Engineer: How does a small protein grip strands and loops where oily and charged side chains lie together? The target is a CopC domain-containing protein from Deinococcus: MKKILMLLTALTLSTATAHTAVSSITPSLNAVVAAPRAVQLKFSEPIKLRFSTFRVMAIPAGQSVEAAAKLALAEKADSGRLVSLPLSATITAAQLSIALKANLKSGQYVIAWKILSEDGHPVTGQSTFRIK

The starting minibinder is: SEEEMMKVAERLLGEVFGEEEEKKEFKEWFAEAELEDMFMDELKEIKAEVEKTGLGEKEKQEKFEEEVRESLESLKKKFLRWKASQ

Predicted structure:
Amino acid sequence: MKKILMLLTALTLSTATAHTAVSSITPSLNAVVAAPRAVQLKFSEPIKLRFSTFRVMAIPAGQSVEAAAKLALAEKADSGRLVSLPLSATITAAQLSIALKANLKSGQYVIAWKILSEDGHPVTGQSTFRIK
Amino acid sequence: SEEEMMKVAERLLGEVFGEEEEKKEFKEWFAEAELEDMFMDELKEIKAEVEKTGLGEKEKQEKFEEEVRESLESLKKKFLRWKASQ
Repeated sequence: MKKILMLLTALTLSTATAHTAVSSITPSLNAVVAAPRAVQLKFSEPIKLRFSTFRVMAIPAGQSVEAAAKLALAEKADSGRLVSLPLSATITAAQLSIALKANLKSGQYVIAWKILSEDGHPVTGQSTFRIK
Repeated sequence: SEEEMMKVAERLLGEVFGEEEEKKEFKEWFAEAELEDMFMDELKEIKAEVEKTGLGEKEKQEKFEEEVRESLESLKKKFLRWKASQ
């Protein structure tokens, strides 16, 4: 009885990752780095960047990564609260480099994204890194 | 202005969707997916590119509307795929 249930549970878990669009990110999760010039994302499949949002923001003191990600995604692309520069032109890409503002201060940063997939499902996610 | 661009987009949406029920469903999807800011940014980008042309004002408006229609058709395709998967 328990062995059969565990097998069925394992099968259902494999389908939950089908909607994850970002396969890797640099700086990696929780990395401690010197101030980077850009953030790199690789996608599990080429995506149309039209109607996709990518934001990088310093995490305000006392805020969770999840709260900071939500705030970052609500910002206009050229907001002074962001450290990411706006992306230009719609393209299809397997990877993306997000340019950052110069002279970033030490602290915690969130990378947040929202991607409208070809099947009309929005996919959101976030990662974090620290600038020493 | 943002108001004028929104009026154009709303009119063109009515041309892109032939049926009120499907247009209503699209608007619900559009709101649930939180696409308003992305779409306004798209409209601003289209406007800026059209303003760089040497076209007359009538031709600029026609080109703006053409590009907005293309954007709405792209969103309509994503919406229909989403709807088919429900």

Analyst: It has to bury nonpolar surface without stranding charges away from water. All structures and binding outcomes here are computed predictions, not laboratory measurements.

Engineer: Binder Trp82 rests on target Gly120 and His121 and shares a backbone hydrogen bond with Asp119. Would W82Y likely compromise the hold?

Analyst: Unlikely; it probably stays about the same, so the start remains the incumbent, our best so far. Tyrosine loses the bond but keeps the packing, which may suffice.

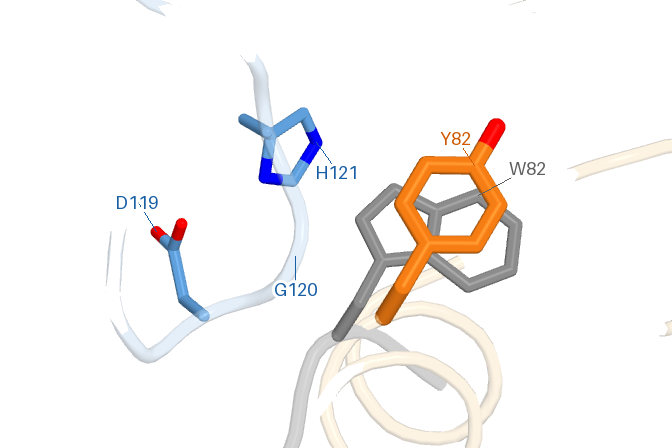
W82Y beside target Asp119, Gly120 and His121, with the old side chain gray, the new orange and target residues blue. In every panel, a dashed line is a polar contact in that particular model; the text follows the consensus of the predictions, so the two can differ.

Engineer: Binder Asp37 forms a salt bridge with target Lys76. Which binds more tightly, D37I or the incumbent?

Analyst: D37I, by a large predicted margin, and it becomes the incumbent. Isoleucine meets target Ala74, binder Glu2 takes over the bridge, and binder Lys78 reaches target Phe51. The gain may come from adding packing while keeping a charge pair.

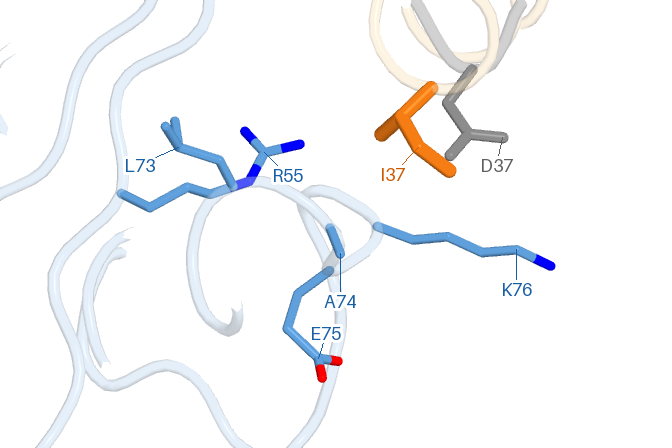
D37I near target Ala74 and Lys76.

Engineer: Binder Asp41 pairs with target Arg55. Good or bad for binding: D41I?

Analyst: Very bad, in the prediction. No reliable bound arrangement emerges, suggesting that this salt bridge is an anchor.

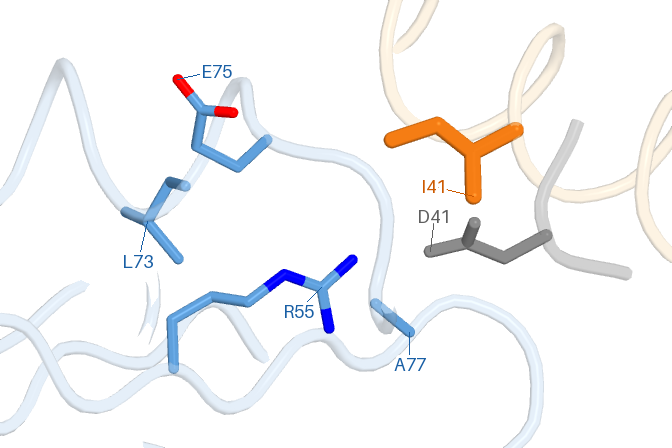
D41I near target Arg55 and Ala77.

Engineer: Binder Leu75 lies against target Phe51. Would L75V likely loosen the hold?

Analyst: Yes, it likely would. Valine still touches the ring, but binder Lys78 no longer does. The shorter side chain may support this cluster less well.

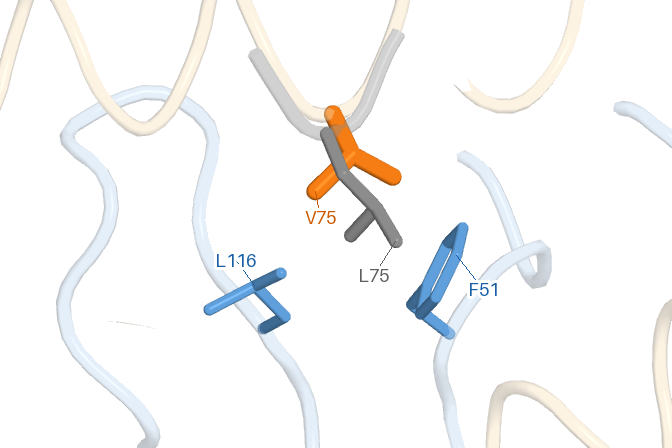
L75V with target Phe51 and Leu116.

Engineer: Binder Ile37 touches target Ala74, while binder Glu45 grazes the target loop from Leu87 to Thr90. Which binds more tightly, I37N with E45N or the incumbent?

Analyst: Neither; they are predicted to be about equivalent, so the incumbent stays. Asn37 hydrogen-bonds to the backbone of target Leu73 and Ala74, and Asn45 still only skims the loop. The mutations could be neutral or offset each other.

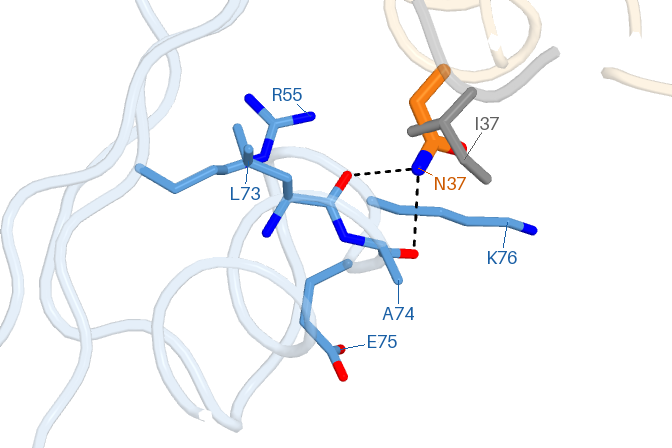
I37N beside target Leu73 and Ala74.

Engineer: Binder Lys78 touches target Phe51 and Leu116, bonds to Ser117's backbone and pairs with Glu118. Good or bad: K78M together with E45N by the loop?

Analyst: Good, by prediction, and both carry forward. Met78 nestles against target Phe51, Leu116 and Glu118, while Asn45 meets target Thr90. Methionine may suit that largely oily patch, though neither mutation is tested alone.

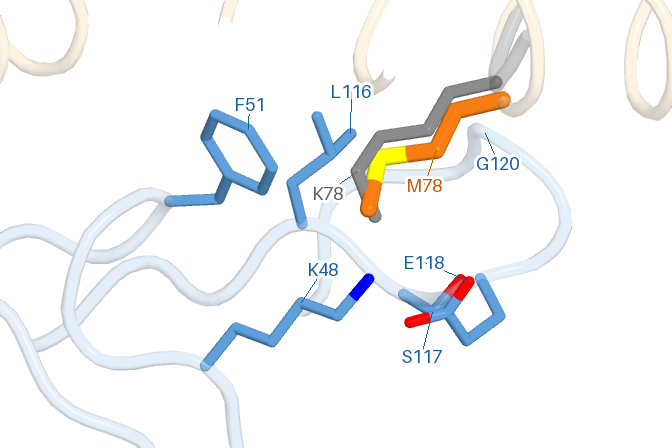
K78M among target Phe51, Leu116 and Glu118.

Engineer: Binder Leu35 sits on target Leu116, and binder Glu67 brushes target Arg50. Would L35F with E67Q compromise the hold?

Analyst: Yes, probably severely. Phe35 touches target Leu116 and Pro122, while Gln67 makes no lasting contact. Crowding by the ring or loss of the negative charge could be responsible.

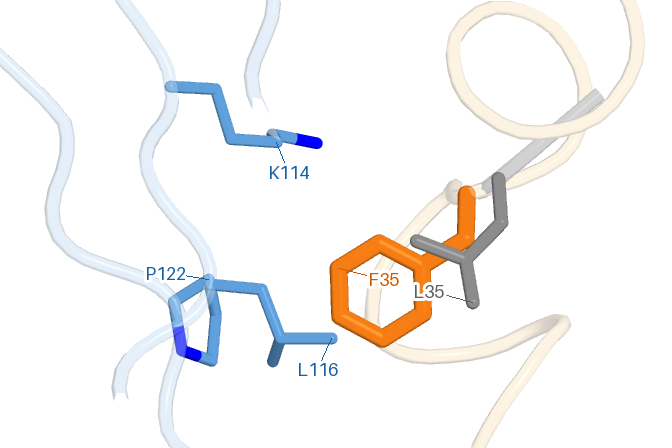
L35F near target Leu116 and Pro122.

Engineer: Binder Glu42 lies along target Arg50 and forms a salt bridge with it. Which binds more tightly, E42L or the incumbent?

Analyst: E42L is predicted to, and it is kept. Leucine covers target Arg50 and Phe51, while binder Ile46 also meets the arginine and binder Glu67 replaces Glu70 in pairing with it. This plausibly enlarges the oily cluster while keeping the charge satisfied.

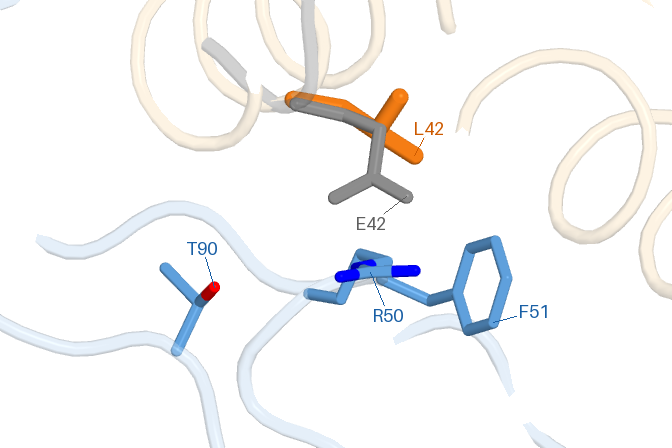
E42L beside target Arg50 and Phe51.

Engineer: Binder Glu49 hydrogen-bonds to target Thr90's backbone and side chain. Good or bad: E49P?

Analyst: Neither, as modelled, so glutamate stays. Proline has no steady target contact, and binder Ile46 leaves target Arg50. The lost bonds may be worth little where water competes for them.

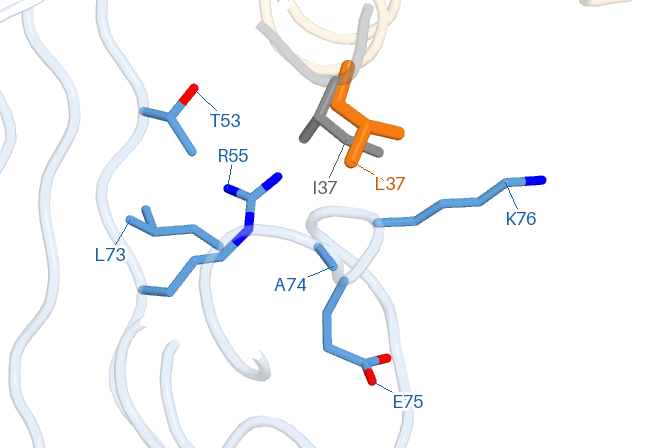
E49P near target Ala89 and Thr90.

Engineer: Binder Ile37 still rests on target Ala74. Would I37L weaken the hold?

Analyst: Yes, it likely would. Leucine touches the same alanine, so the contacts don't explain the drop.

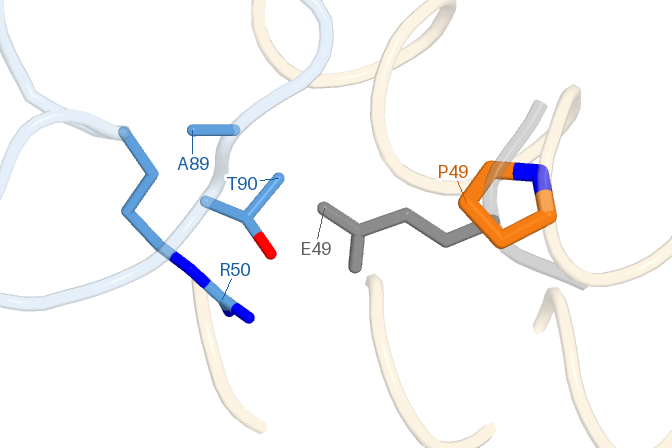
I37L near target Arg55 and Ala74.

Engineer: Binder Met38 fits against target Phe51 and Ser52. Which binds more tightly, M38F or the incumbent?

Analyst: The incumbent, by a wide computed margin. Phenylalanine keeps only target Phe51, and binder Leu35, Ile37 and Asn45 all lose packing. A rigid ring may pry the surfaces apart.

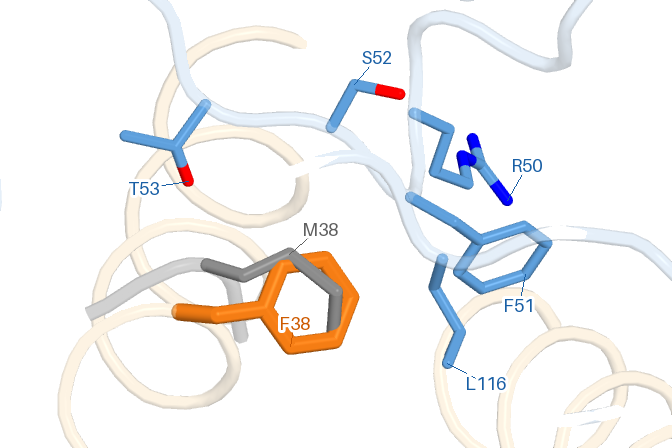
M38F with target Phe51 and Ser52.

Engineer: Back to binder Leu35, on target Leu116. Good or bad: L35W?

Analyst: Very bad, the prediction says. Tryptophan spreads over target Lys114, Ile115, Leu116 and Pro122, but binder Ala33 loses that proline. Touching more residues probably cannot make up for excess bulk.

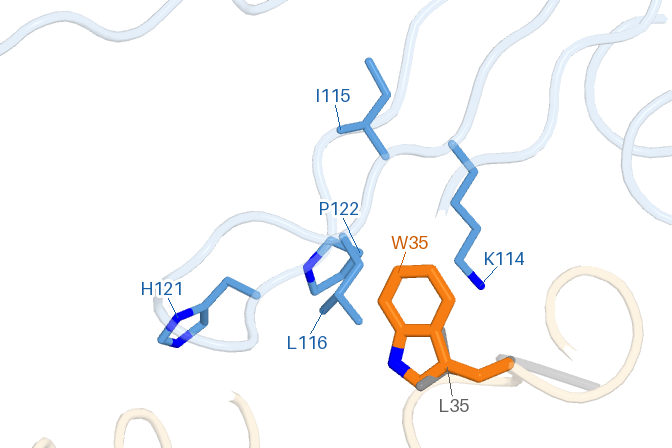
L35W among target Lys114, Ile115, Leu116 and Pro122.

Engineer: Binder Met78 contacts target Phe51, Leu116 and Glu118. Would M78F compromise the hold?

Analyst: Yes, probably. The ring adds target Lys48 and Ser117, but binder Ile46 and Glu67 lose target Arg50, and binder Glu49 loses a bond to target Thr90. Flexible methionine may fit with less disturbance.

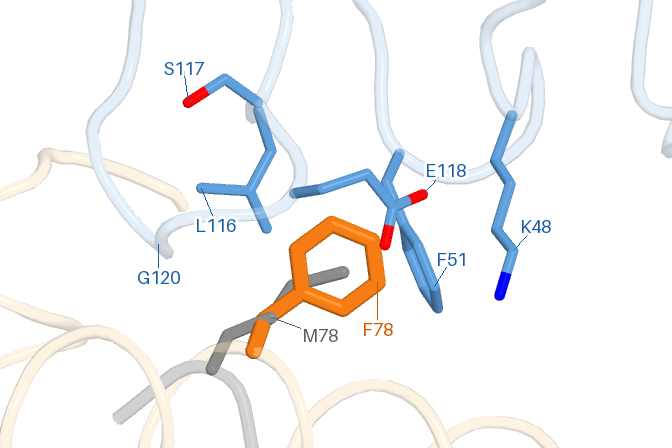
M78F among target Lys48, Phe51, Leu116 and Glu118.

Engineer: Now I37N alone, replacing the isoleucine on target Ala74. Does it or the incumbent bind more tightly?

Analyst: The incumbent is expected to. Asparagine again bonds to the backbone of target Leu73 and Ala74, while binder Glu49 loses a bond to target Thr90. The new bonds may not repay the cost of shedding water.

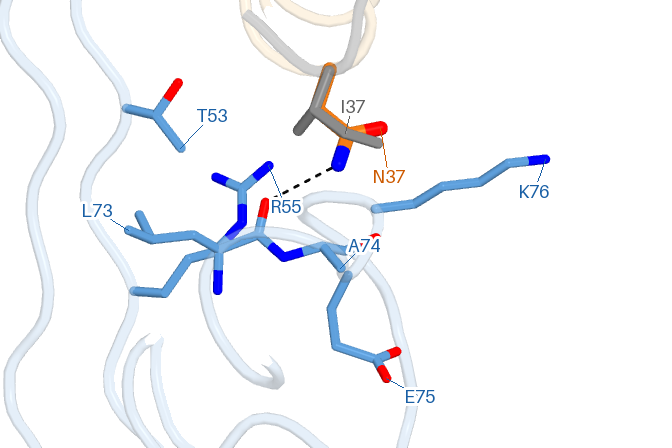
I37N with target Leu73 and Ala74.

Engineer: Binder Met38 spans target Phe51 and Ser52. Good or bad: M38A?

Analyst: Predicted to be very bad. Alanine touches both, but the backbones of binder Ala33 and Glu34 lose their hydrogen bonds to target Lys114. A lone methyl probably leaves the space underfilled.

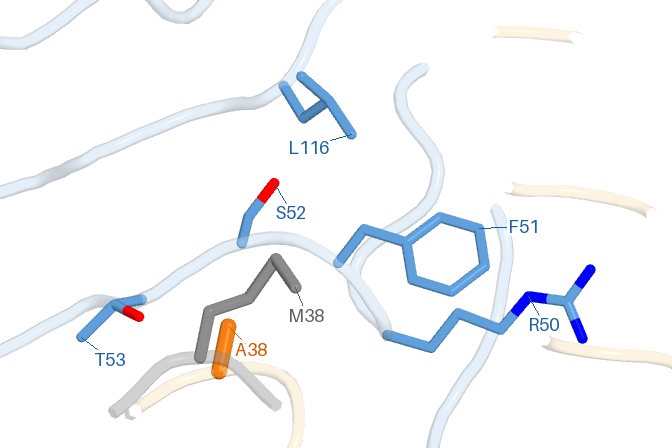
M38A beside target Phe51 and Ser52.

Engineer: Binder Asp41 pairs with target Arg55, and binder Trp82 meets target Asp119, Gly120 and His121. Would D41Q with W82N loosen the hold?

Analyst: Yes, likely by a lot. Gln41 touches target Ala77 but lacks the bridge, while Asn82 hydrogen-bonds to all three of tryptophan's partners. Losing the charge pair would fit the D41I result, but the missing ring may also matter.

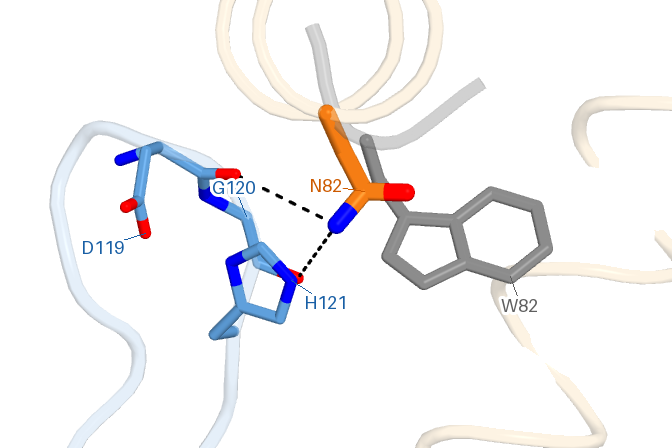
W82N near target Asp119, Gly120 and His121.

Engineer: I37K also replaces the isoleucine against target Ala74. Which binds more tightly, this design or the incumbent?

Analyst: The incumbent, as modelled. Lysine keeps that contact and bonds to target Glu75's backbone, but sits near target Arg55, which likely repels it. Binder Glu2 also loses its bridge to target Lys76.

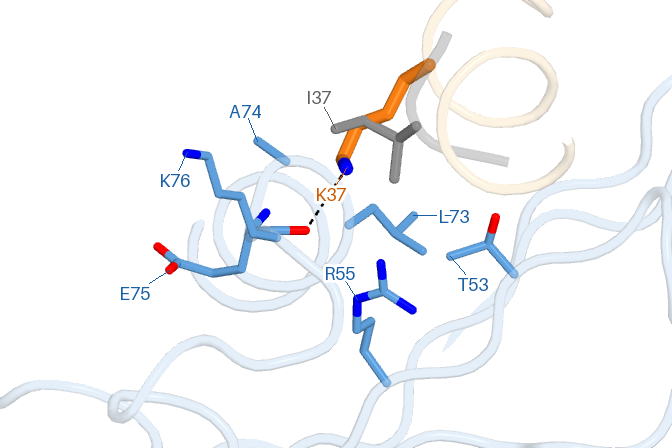
I37K among target Arg55, Ala74 and Glu75.

Engineer: Good or bad: M38S, replacing the methionine against target Phe51 and Ser52?

Analyst: Bad, with a large predicted loss. Serine retains only target Phe51 and is probably too small and polar for this space.

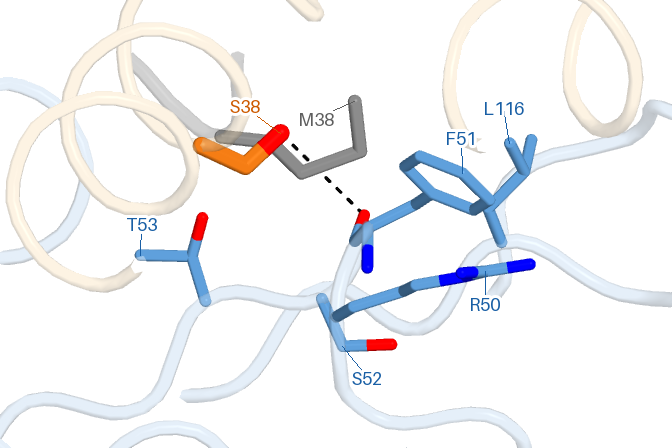
M38S near target Phe51 and Ser52.

Engineer: Which design ranks best overall?

Analyst: The one carrying D37I, E42L, E45N and K78M, predicted to bind far better than the start: SEEEMMKVAERLLGEVFGEEEEKKEFKEWFAEAELEIMFMDLLKNIKAEVEKTGLGEKEKQEKFEEEVRESLESLKKMFLRWKASQ

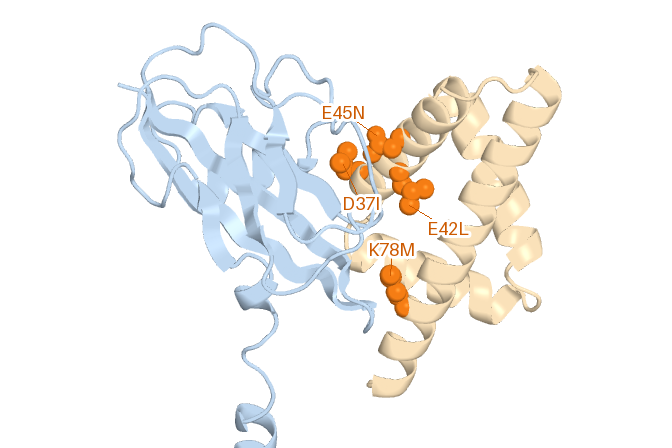
The final complex, with the target pale blue, the binder pale orange and side chains that differ from the start as orange spheres.

Engineer: What does this target want from a binder?

Analyst: The predictions favor medium-sized nonpolar side chains around target Phe51 and Leu116: binder Leu35, Met38, Leu42, Leu75 and Met78. They also favor binder Ile37 against target Ala74, and binder Asp41 paired with target Arg55. Binder Trp29 and Arg81 contact the target's Leu116 to Gly120 stretch but are untested, and Asn45's own contribution is uncertain. Binder position 49 tolerates proline, and 82 tolerates tyrosine.

On the binder, the predictions argue against aromatic rings at 35, 38 and 78, smaller residues at 38 and 75, a positive charge at 37, and removing the acid at 41. A snug fit appears to matter more than extra contacts.